The target is the putative pterin-4-alpha-carbinolamine dehydratase of Prochlorococcus marinus.

Target sequence: MEPYLLRDEELKELVVKIPGWEIKSEQIQREFSFANFIEAFSFMTKVALICEKYNHHPNWENIYSKVIISLNTHDLGGITNLDQTLASEINKIFDQ

Starting nanobody, numbered sequentially like the target: EVQLVESGGGLVEAGGSLRLSCVASGLTYTLELMAWFRQVPGQEREFVSHIYVDDGPTYYADSVKGRFTISRDNAKNAMYLQMNELKPDDTAVYYCAAVLLPGSRGPSRDYRAFWGQGTQVTVSS

Modelled complex:
């Protein structure tokens, strides 16, 4: 997938197309909550596999049963189609 | 507090028409885009149509093109979905969404989505 910076109209559409993700400071971010640490870490393991598939990796934090995932494309300086695609795949993992 | 209220759902026979309305209130932010999505239980929420506020371009999912028409009334902060030639496959809960740009407290591109509670549309054969 060839990454490109999302245009303003695409950013407006993004927030309805990938529910739960917010735009903050040229990144998209979502917090995920789980019943316990094992469920949170299992989720992170599944996400890691998808990140390797796309060769695109988030900035993320895990605090016990919470995982915060932030995405942008540093080389292009903003939010790209690749960030949106990966966020959508992460939502699919969470909704399973 | 931004609120979106859908109305106009109901039961209709196949081939019939319904007109959905969504009225937005509490808009202290710039309204950028309004949209209709629909959801069948056990399935992901599906895009139906959206309309940009500024220049009013409209977009439709392929499954509804030619049958559905989205429109806006700027004076009432209202959006409408005219649904014609309804099919049983159109049965779903229809959600209104609005994309707003919160005030000047943050970066100028921090768009936020707000959702209504949904209105049921049931199309019988």
């Amino acid at each position: 997938m060839e990454p490109y910076l999302l245009r303003d109209e695409e950013l407006k559409e993004l927030v309805v197309k990938i529910p739960g993700w917010e735009i903050k400071s040229e990144q998209i971010q979502r917090e995920f909550s789980f019943a316990n640490f094992i469920e949170a870490f299992s989720f992170m393991t599944k996400v890691a596999l998808i990140c390797e598939k796309y060769n695109h990796h988030p900035n993320w934090e895990n605090i016990y049963s919470k995982v915060i995932i932030s995405l942008n494309t540093h080389d292009l300086g903003g939010i790209t189609n690749l960030d949106q695609t990966l966020a959508s795949e992460i939502n699919k993992i969470f909704d399973q | 507090e931004v609120q979106l209220v859908e109305s106009g759902g109901g039961l209709v026979e196949a081939g019939g028409s319904l007109r959905l309305s969504c009225v937005a209130s509490g808009l202290t932010y710039t309204l950028e885009l309004m949209a209709w999505f629909r959801q069948v239980p056990g399935q992901e929420r599906e895009f139906v149509s959206h309309i940009y506020v500024d220049d009013g371009p409209t977009y439709y999912a392929d499954s509804v093109k030619g049958r559905f028409t989205i429109s806006r009334d700027n004076a009432k902060n209202a959006m409408y979905l005219q649904m014609n030639e309804l099919k049983p496959d159109d049965t779903a809960v229809y959600y209104c969404a609005a994309v707003l740009l919160p005030g000047s407290r943050g970066p100028s591109r921090d768009y936020r989505a707000f959702w209504g509670q949904g209105t049921q549309v049931t199309v019988s054969s």

All structures and effects on binding described here are computational predictions, and none has been measured.

## Mutant 1

The nanobody receives Tyr52 to Phe and Asp54 to Gly in CDR2, and Ser108 to Lys in CDR3. Tyr52 lies against the target's helical Glu9 and Lys12 and hydrogen-bonds to Glu13; the other two make no stable contact.

The combination is predicted to improve binding and becomes the current lead. Phe52 touches the same residues without the hydrogen bond, while binder His50 now bonds to Glu13 and binder Leu33 reaches Lys12. The ring may matter more than its hydroxyl, although Gly54 and Lys108, which make no stable contact, could contribute indirectly.

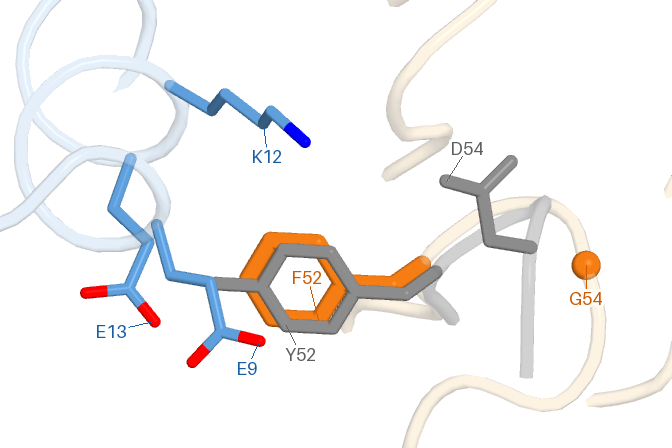
Tyr52 to Phe and Asp54 to Gly near target Glu9, Lys12 and Glu13, with old side chains gray, new ones orange and target residues blue. Each close-up shows one of several predicted models, with close polar atoms joined by dashes; the discussion ignores those that don't recur across predictions.

## Mutant 2

Next come His50 to Tyr in CDR2 and Tyr111 to Phe in CDR3. His50 hydrogen-bonds to target Glu13. Tyr111 bonds to target Asp8 and nestles against Leu11, Lys12, Val15 and Ile23.

Predicted affinity is much lower. Tyr50 extends to target Val16 and Lys17, Phe111 leaves Val15, and binder Leu33 loses Lys12. Both hydrogen bonds disappear, which plausibly costs more than the added contacts return.

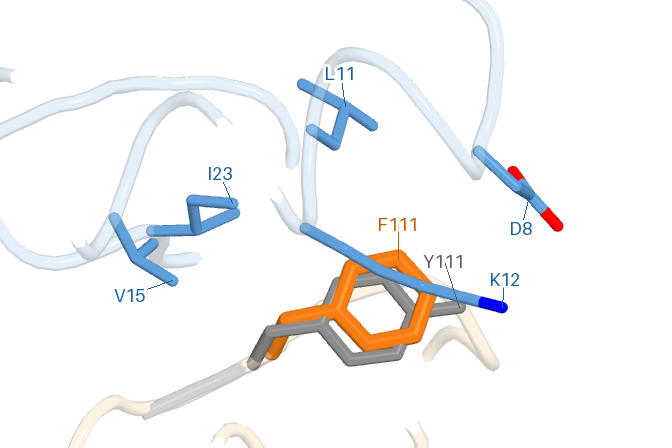
Tyr111 to Phe with target Asp8, Leu11, Lys12, Val15 and Ile23.

## Mutant 3

This mutant pairs Phe52 to Ile with Ala113 to Leu in CDR3. Phe52 spans target Glu9, Lys12 and Glu13, and Ala113 meets Val15.

The pair is predicted to impair binding severely. Ile52 retains only Glu13, and Leu113 merely grazes Val15. Binder Leu33 and Val99 lose Lys12, and Tyr111 loses its bond to Asp8, though binder Arg109 gains a salt bridge there. Losing the flat ring or adding bulk at 113 may unseat the helix.

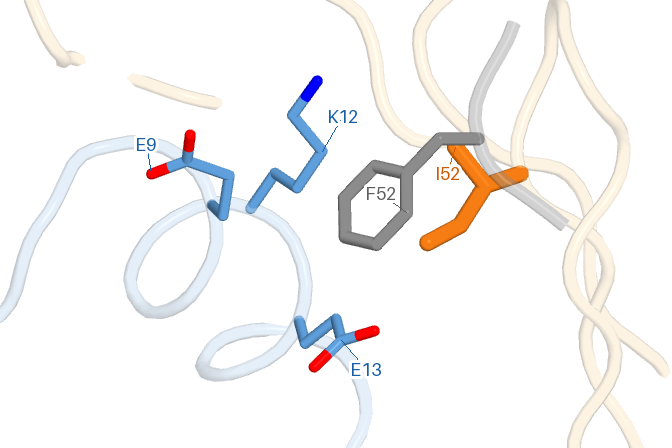
Phe52 to Ile with target Glu9, Lys12 and Glu13.

## Mutant 4

Leu33 to Phe in CDR1 accompanies Asp110 to Pro in CDR3. Leu33 contacts target Lys12, while Asp110 only brushes Ile23, Lys24 and Ser25.

Predicted affinity falls sharply. The complex cannot be modelled reliably, so new contacts are unknown. Phenylalanine could crowd the helix, and proline could distort the backbone next to binder Tyr111.

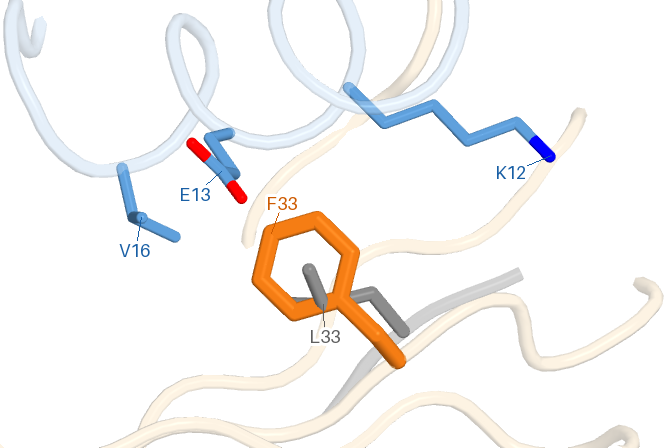
Leu33 to Phe with target Lys12, Glu13 and Val16.

## Mutant 5

The substitutions are His50 to Asn, Asp110 to Gly and Tyr111 to Phe. His50 and Tyr111 hydrogen-bond to target Glu13 and Asp8, respectively, and Asp110 skims the stretch from Ile23 to Ser25.

Together they are predicted to impair binding greatly, and no dependable arrangement emerges. Phenylalanine lacks the hydroxyl that suits Asp8, asparagine may fall short of Glu13, and glycine may loosen CDR3.

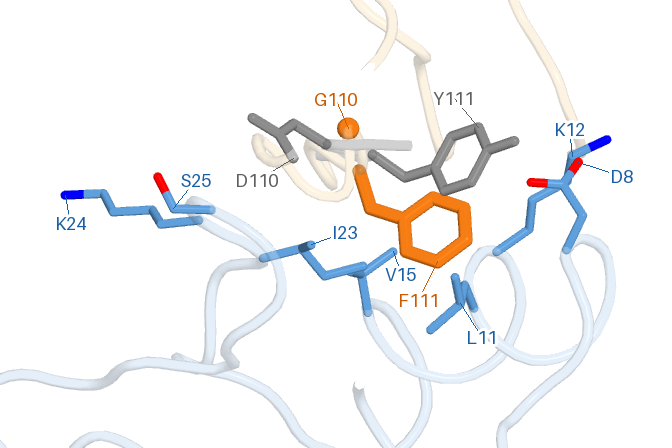
Tyr111 to Phe and Asp110 to Gly, overlaid on the earlier pose, near target Asp8, Val15 and Ile23 to Ser25.

## Mutant 6

CDR3 takes Asp110 to Ile and Tyr111 to Glu. Asp110 lies at the interface's edge, whereas Tyr111 covers the target's nonpolar Leu11, Val15 and Ile23 and bonds to Asp8.

Predicted affinity is far lower, and the binder's placement is uncertain. Glutamate would set a negative charge beside Asp8 and against a hydrophobic patch, a likely mismatch whatever Ile110 contributes.

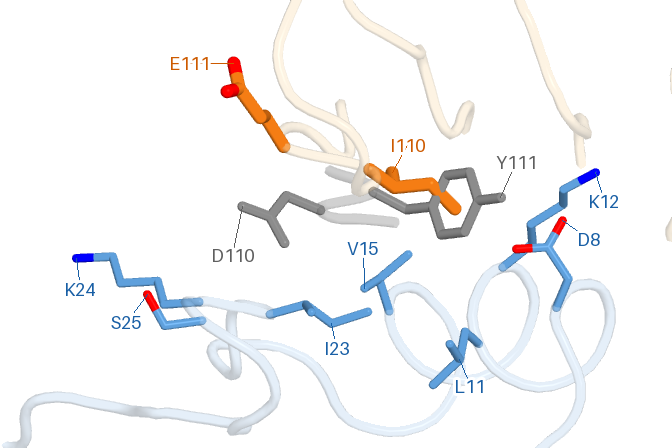
Tyr111 to Glu and Asp110 to Ile, overlaid on the earlier pose, near target Asp8, Leu11, Val15 and Ile23.

## Mutant 7

Phe52 to His and Tyr59 to His, both in CDR2, join Asp110 to Ile. Phe52 rests on target Glu9, Lys12 and Glu13; Tyr59 lightly touches Glu13, and Asp110 the stretch around Lys24.

These changes are predicted to impair binding heavily, leaving no trustworthy complex. The smaller, more polar His52 may cover the helix less well, but the other substitutions could equally be responsible.

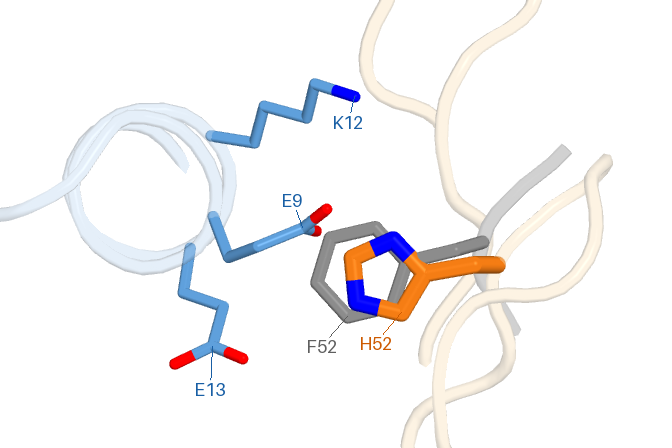
Phe52 to His with target Glu9, Lys12 and Glu13.

## Mutant 8

Here Glu32 to Tyr in CDR1 is combined with Asp110 to Ala and Tyr111 to Trp. Glu32 forms a salt bridge with target Lys12, Asp110 is peripheral, and Tyr111 sits between target Asp8 and Ile23.

A large drop in predicted affinity follows, with the docking unresolved. Tyr32 cannot supply the charge that complements Lys12, and tryptophan may be too broad for the tyrosine's site.

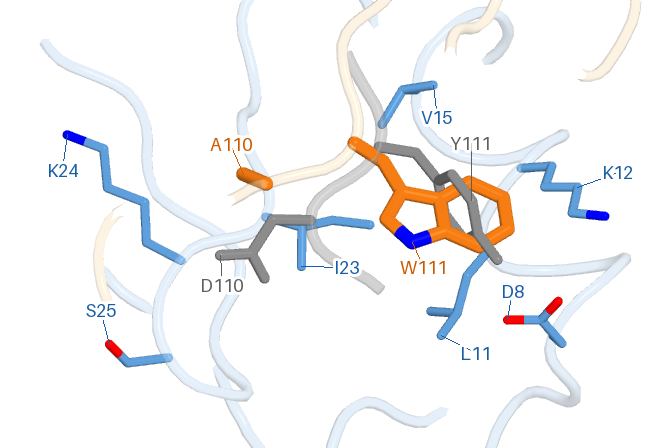
Tyr111 to Trp and Asp110 to Ala, overlaid on the earlier pose, near target Asp8, Lys12 and Ile23 to Ser25.

## Mutant 9

Each CDR changes: Leu33 to Val, His50 to Asp and Ala113 to Ile. The original residues contact target Lys12, Glu13 and Val15, respectively.

The set is predicted to impair binding markedly and yields no reliable geometry. Asp50 would face Glu13 with a like charge, suggesting repulsion. Val33 may also be too short, and Ile113 too bulky.

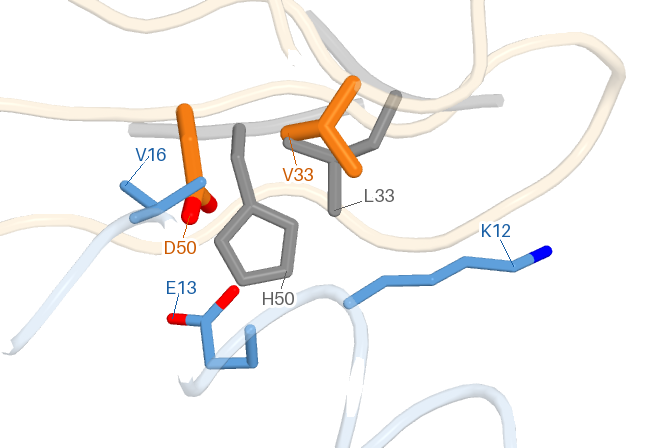
His50 to Asp and Leu33 to Val with target Lys12, Glu13 and Val16.

## Mutant 10

Phe52 to Tyr restores the starting residue over target Glu9, Lys12 and Glu13. With it comes Tyr111 to Lys, replacing the ring that contacts target Asp8, Leu11, Lys12, Val15 and Ile23.

Predicted affinity is much lower, and the pose is indeterminate. Since the starting design accommodates Tyr52, Lys111 is the likelier cause. It might pair with Asp8, but would cover the nonpolar patch poorly and approach the positive Lys12.

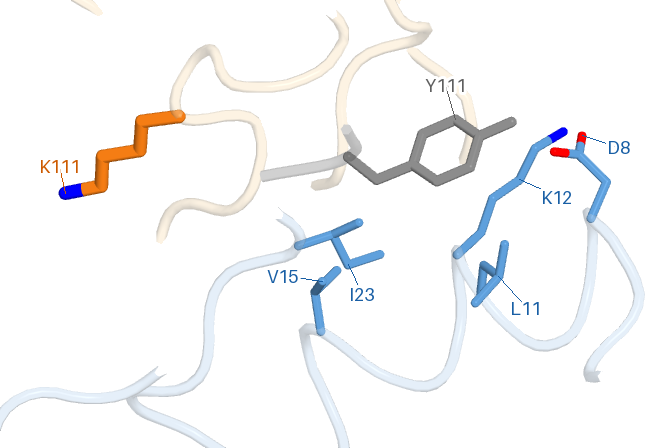
Tyr111 to Lys, overlaid on the earlier pose, with target Asp8, Leu11, Lys12, Val15 and Ile23.

## Mutant 11

Asp55 to Thr in CDR2 is paired with Pro102 to Leu in CDR3. Neither original residue has a lasting contact with the target.

Predicted affinity is higher, and this mutant becomes the current lead. Thr55 stays clear of the target, and Leu102 just reaches its Glu22. Elsewhere, binder Lys108 engages Glu26, Asp110 settles against Lys24, and Tyr111 forms a backbone-to-backbone hydrogen bond with Ile23, while Arg109 leaves Leu11. Removing the proline may let CDR3 align with the target's strand, though Thr55 could also help by removing charge near an acidic helix.

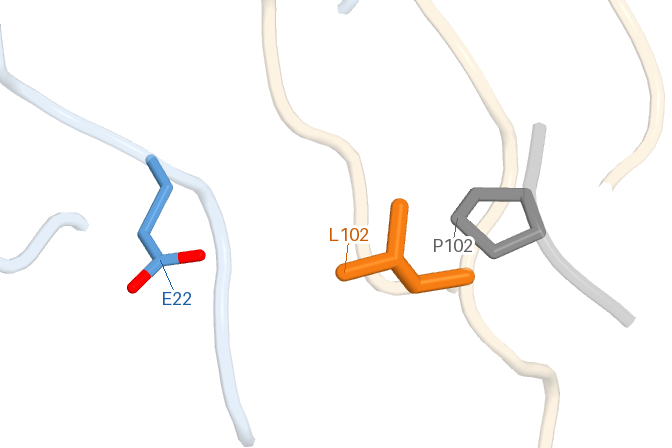
Pro102 to Leu with target Glu22.

## Mutant 12

Leu33 to Gln and His50 to Thr alter residues facing the helix. In the current lead, Leu33 touches target Lys12, Glu13 and Val16, and His50 bonds to Glu13.

The two are predicted to impair binding substantially, and no credible complex results. Glutamine probably weakens a nonpolar contact, while threonine may be too short to reach Glu13.

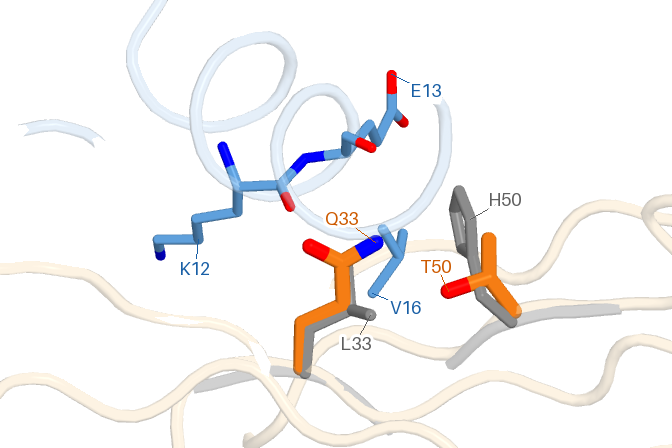
Leu33 to Gln and His50 to Thr, overlaid on the earlier pose, with target Lys12, Glu13 and Val16.

## Mutant 13

CDR3 receives Val99 to Leu, Lys108 to Arg and Arg109 to Lys. Val99 sits against target Lys12 and Val15, Lys108 forms a salt bridge with Glu26, and Arg109 grazes Asp8 and Ile23.

Although the substitutions are conservative, predicted affinity is far lower and the orientation uncertain. With charges preserved, shape is the more plausible explanation, perhaps crowding by Leu99.

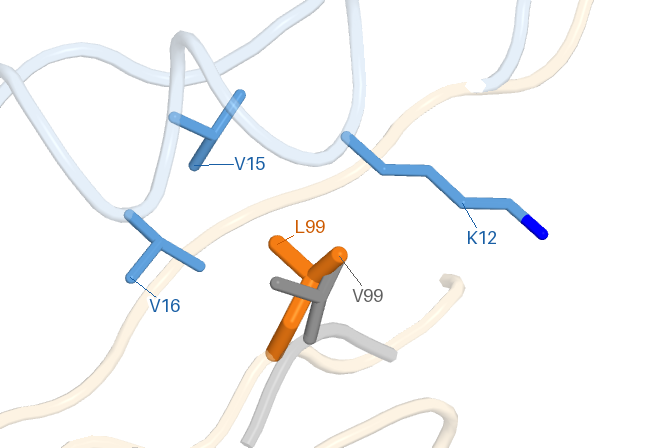
Val99 to Leu with target Lys12, Val15 and Val16.

## Mutant 14

This mutant carries Phe52 to Arg, Val99 to Ala and Lys108 to Asn. Phe52 and Val99 both contact target Lys12, among other helix residues, and Lys108 pairs with Glu26.

It is predicted to impair binding strongly, with no well-defined interface. Arginine could favor Glu9 and Glu13 but would also neighbor Lys12. Ala99 probably leaves a gap, and Asn108 cannot form the salt bridge.

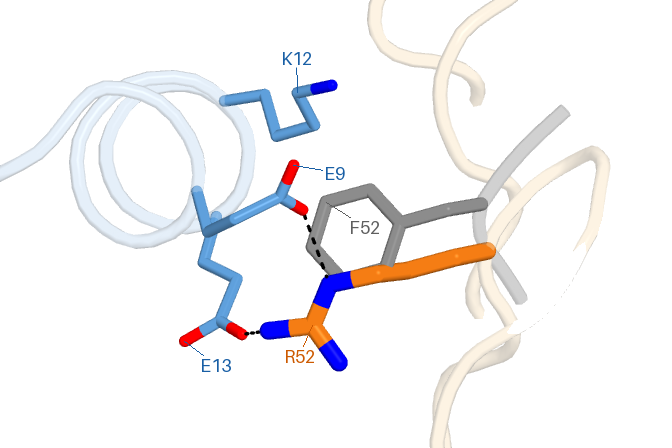
Phe52 to Arg with target Glu9, Lys12 and Glu13.

## Mutant 15

Gly103 to Ala, Pro107 to Thr and Arg112 to Lys all fall in CDR3. Only Arg112 has a steady target contact, a salt bridge with Glu22.

This combination is predicted to improve binding and is carried forward as the current lead. Lys112 still touches Glu22, though without the salt bridge, and Ala103 and Thr107 make no stable contact. These contacts do not explain the gain; altered loop flexibility is one possibility.

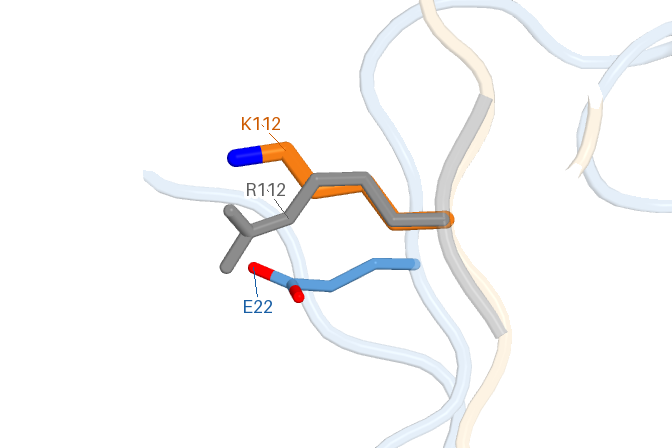
Arg112 to Lys with target Glu22.

## Mutant 16

Glu32 to Asp and Leu33 to Gln accompany Tyr111 to Phe. Glu32 pairs with target Lys12, Leu33 contacts Lys12 and Glu13, and Tyr111 bonds to Asp8 and the Ile23 backbone.

Predicted affinity drops steeply, and the binder cannot be placed with assurance. The shorter Asp32 may miss Lys12, Gln33 adds polarity, and Phe111 again lacks the hydroxyl for Asp8.

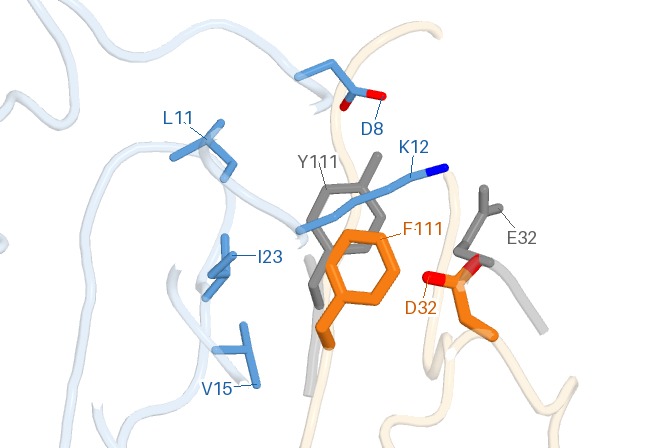
Tyr111 to Phe and Glu32 to Asp, with target Asp8, Leu11, Lys12, Val15 and Ile23.

## Mutant 17

The substitutions are Lys108 to Glu, Asp110 to Ser and Tyr111 to His. Lys108 touches target Glu26, Asp110 contacts Ile23 and Lys24 and hydrogen-bonds to the Ser25 backbone, and Tyr111 bridges helix and strand.

They are predicted to impair binding severely, and the modelled arrangement is unreliable. Glu108 may repel Glu26, Ser110 may miss Ser25, and histidine probably fills the tyrosine's site incompletely.

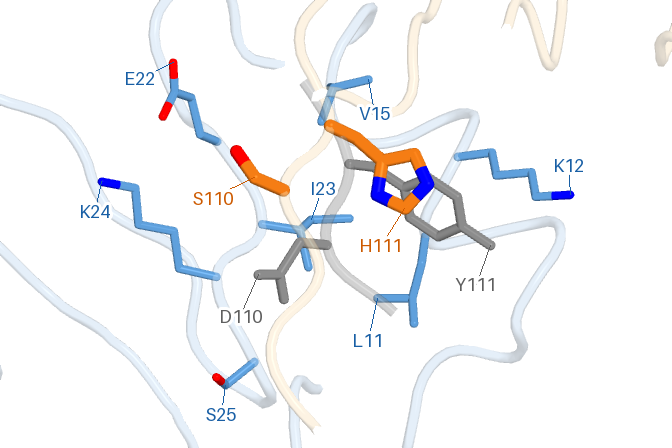
Tyr111 to His and Asp110 to Ser with target Leu11, Val15 and Glu22 to Ser25.

## Mutant 18

Leu33 to Tyr, Phe52 to His and Tyr111 to Asn replace residues that all contact target Lys12. Leu33 and Phe52 also meet Glu13, and Tyr111 reaches from Asp8 to Ile23.

Predicted affinity is far lower, with no convincing pose. Tyr33 may crowd the helix, while His52 and Asn111 would offer it less nonpolar surface.

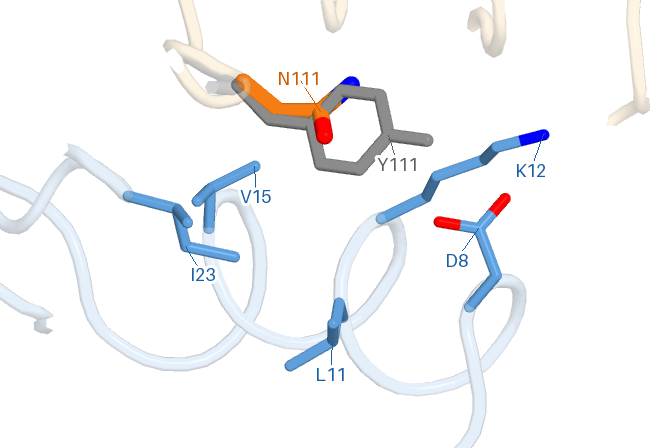
Tyr111 to Asn, overlaid on the earlier pose, with target Asp8, Leu11, Lys12, Val15 and Ile23.

## What the predictions favor

The best design is mutant 15, with a confidently modelled interface and a predicted affinity far above that of the starting nanobody. It carries Tyr52 to Phe, Asp54 to Gly, Asp55 to Thr, Pro102 to Leu, Gly103 to Ala, Pro107 to Thr, Ser108 to Lys and Arg112 to Lys.

Final sequence: EVQLVESGGGLVEAGGSLRLSCVASGLTYTLELMAWFRQVPGQEREFVSHIFVGTGPTYYADSVKGRFTISRDNAKNAMYLQMNELKPDDTAVYYCAAVLLLASRGTKRDYKAFWGQGTQVTVSS

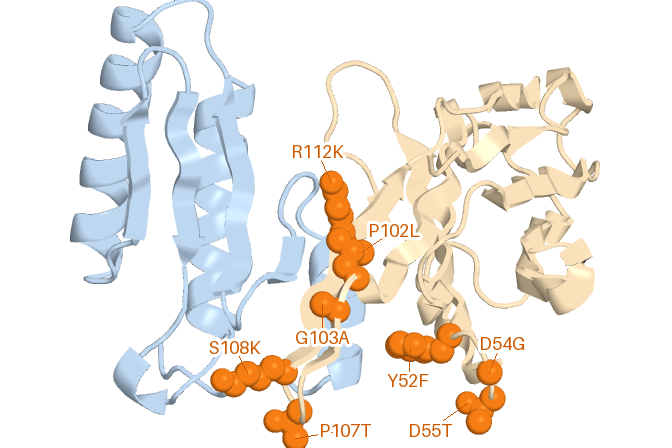
The final complex, with the target pale blue, the binder pale orange and side chains that differ from the start as orange spheres.

Because substitutions always come in groups, preferences at single positions remain inferences. Along the target's helix, the predictions favor an acidic Glu32 opposite Lys12, a hydrogen-bonding His50 opposite Glu13, and the Phe52 ring across Glu9, Lys12 and Glu13. Modestly sized nonpolar side chains at binder positions 33, 99 and 113 complete the fit, and framework Phe37 and Trp115 cover target Val16.

Binder Tyr111 appears central, combining a ring for the target's Leu11, Val15 and Ile23 with a hydroxyl for Asp8; every mutant replacing it has much lower predicted affinity. Beside it, the predictions favor Asp110 against the target's Ile23 to Ser25, with lysines at 108 and 112 facing Glu26 and Glu22.

The predicted gains come from mutants that mostly alter loop positions with little direct contact. The changes to avoid are those that resize the side chains against the helix, remove the hydrogen bonds from His50 and Tyr111, or place acidic residues opposite the target's Asp8, Glu13 or Glu26.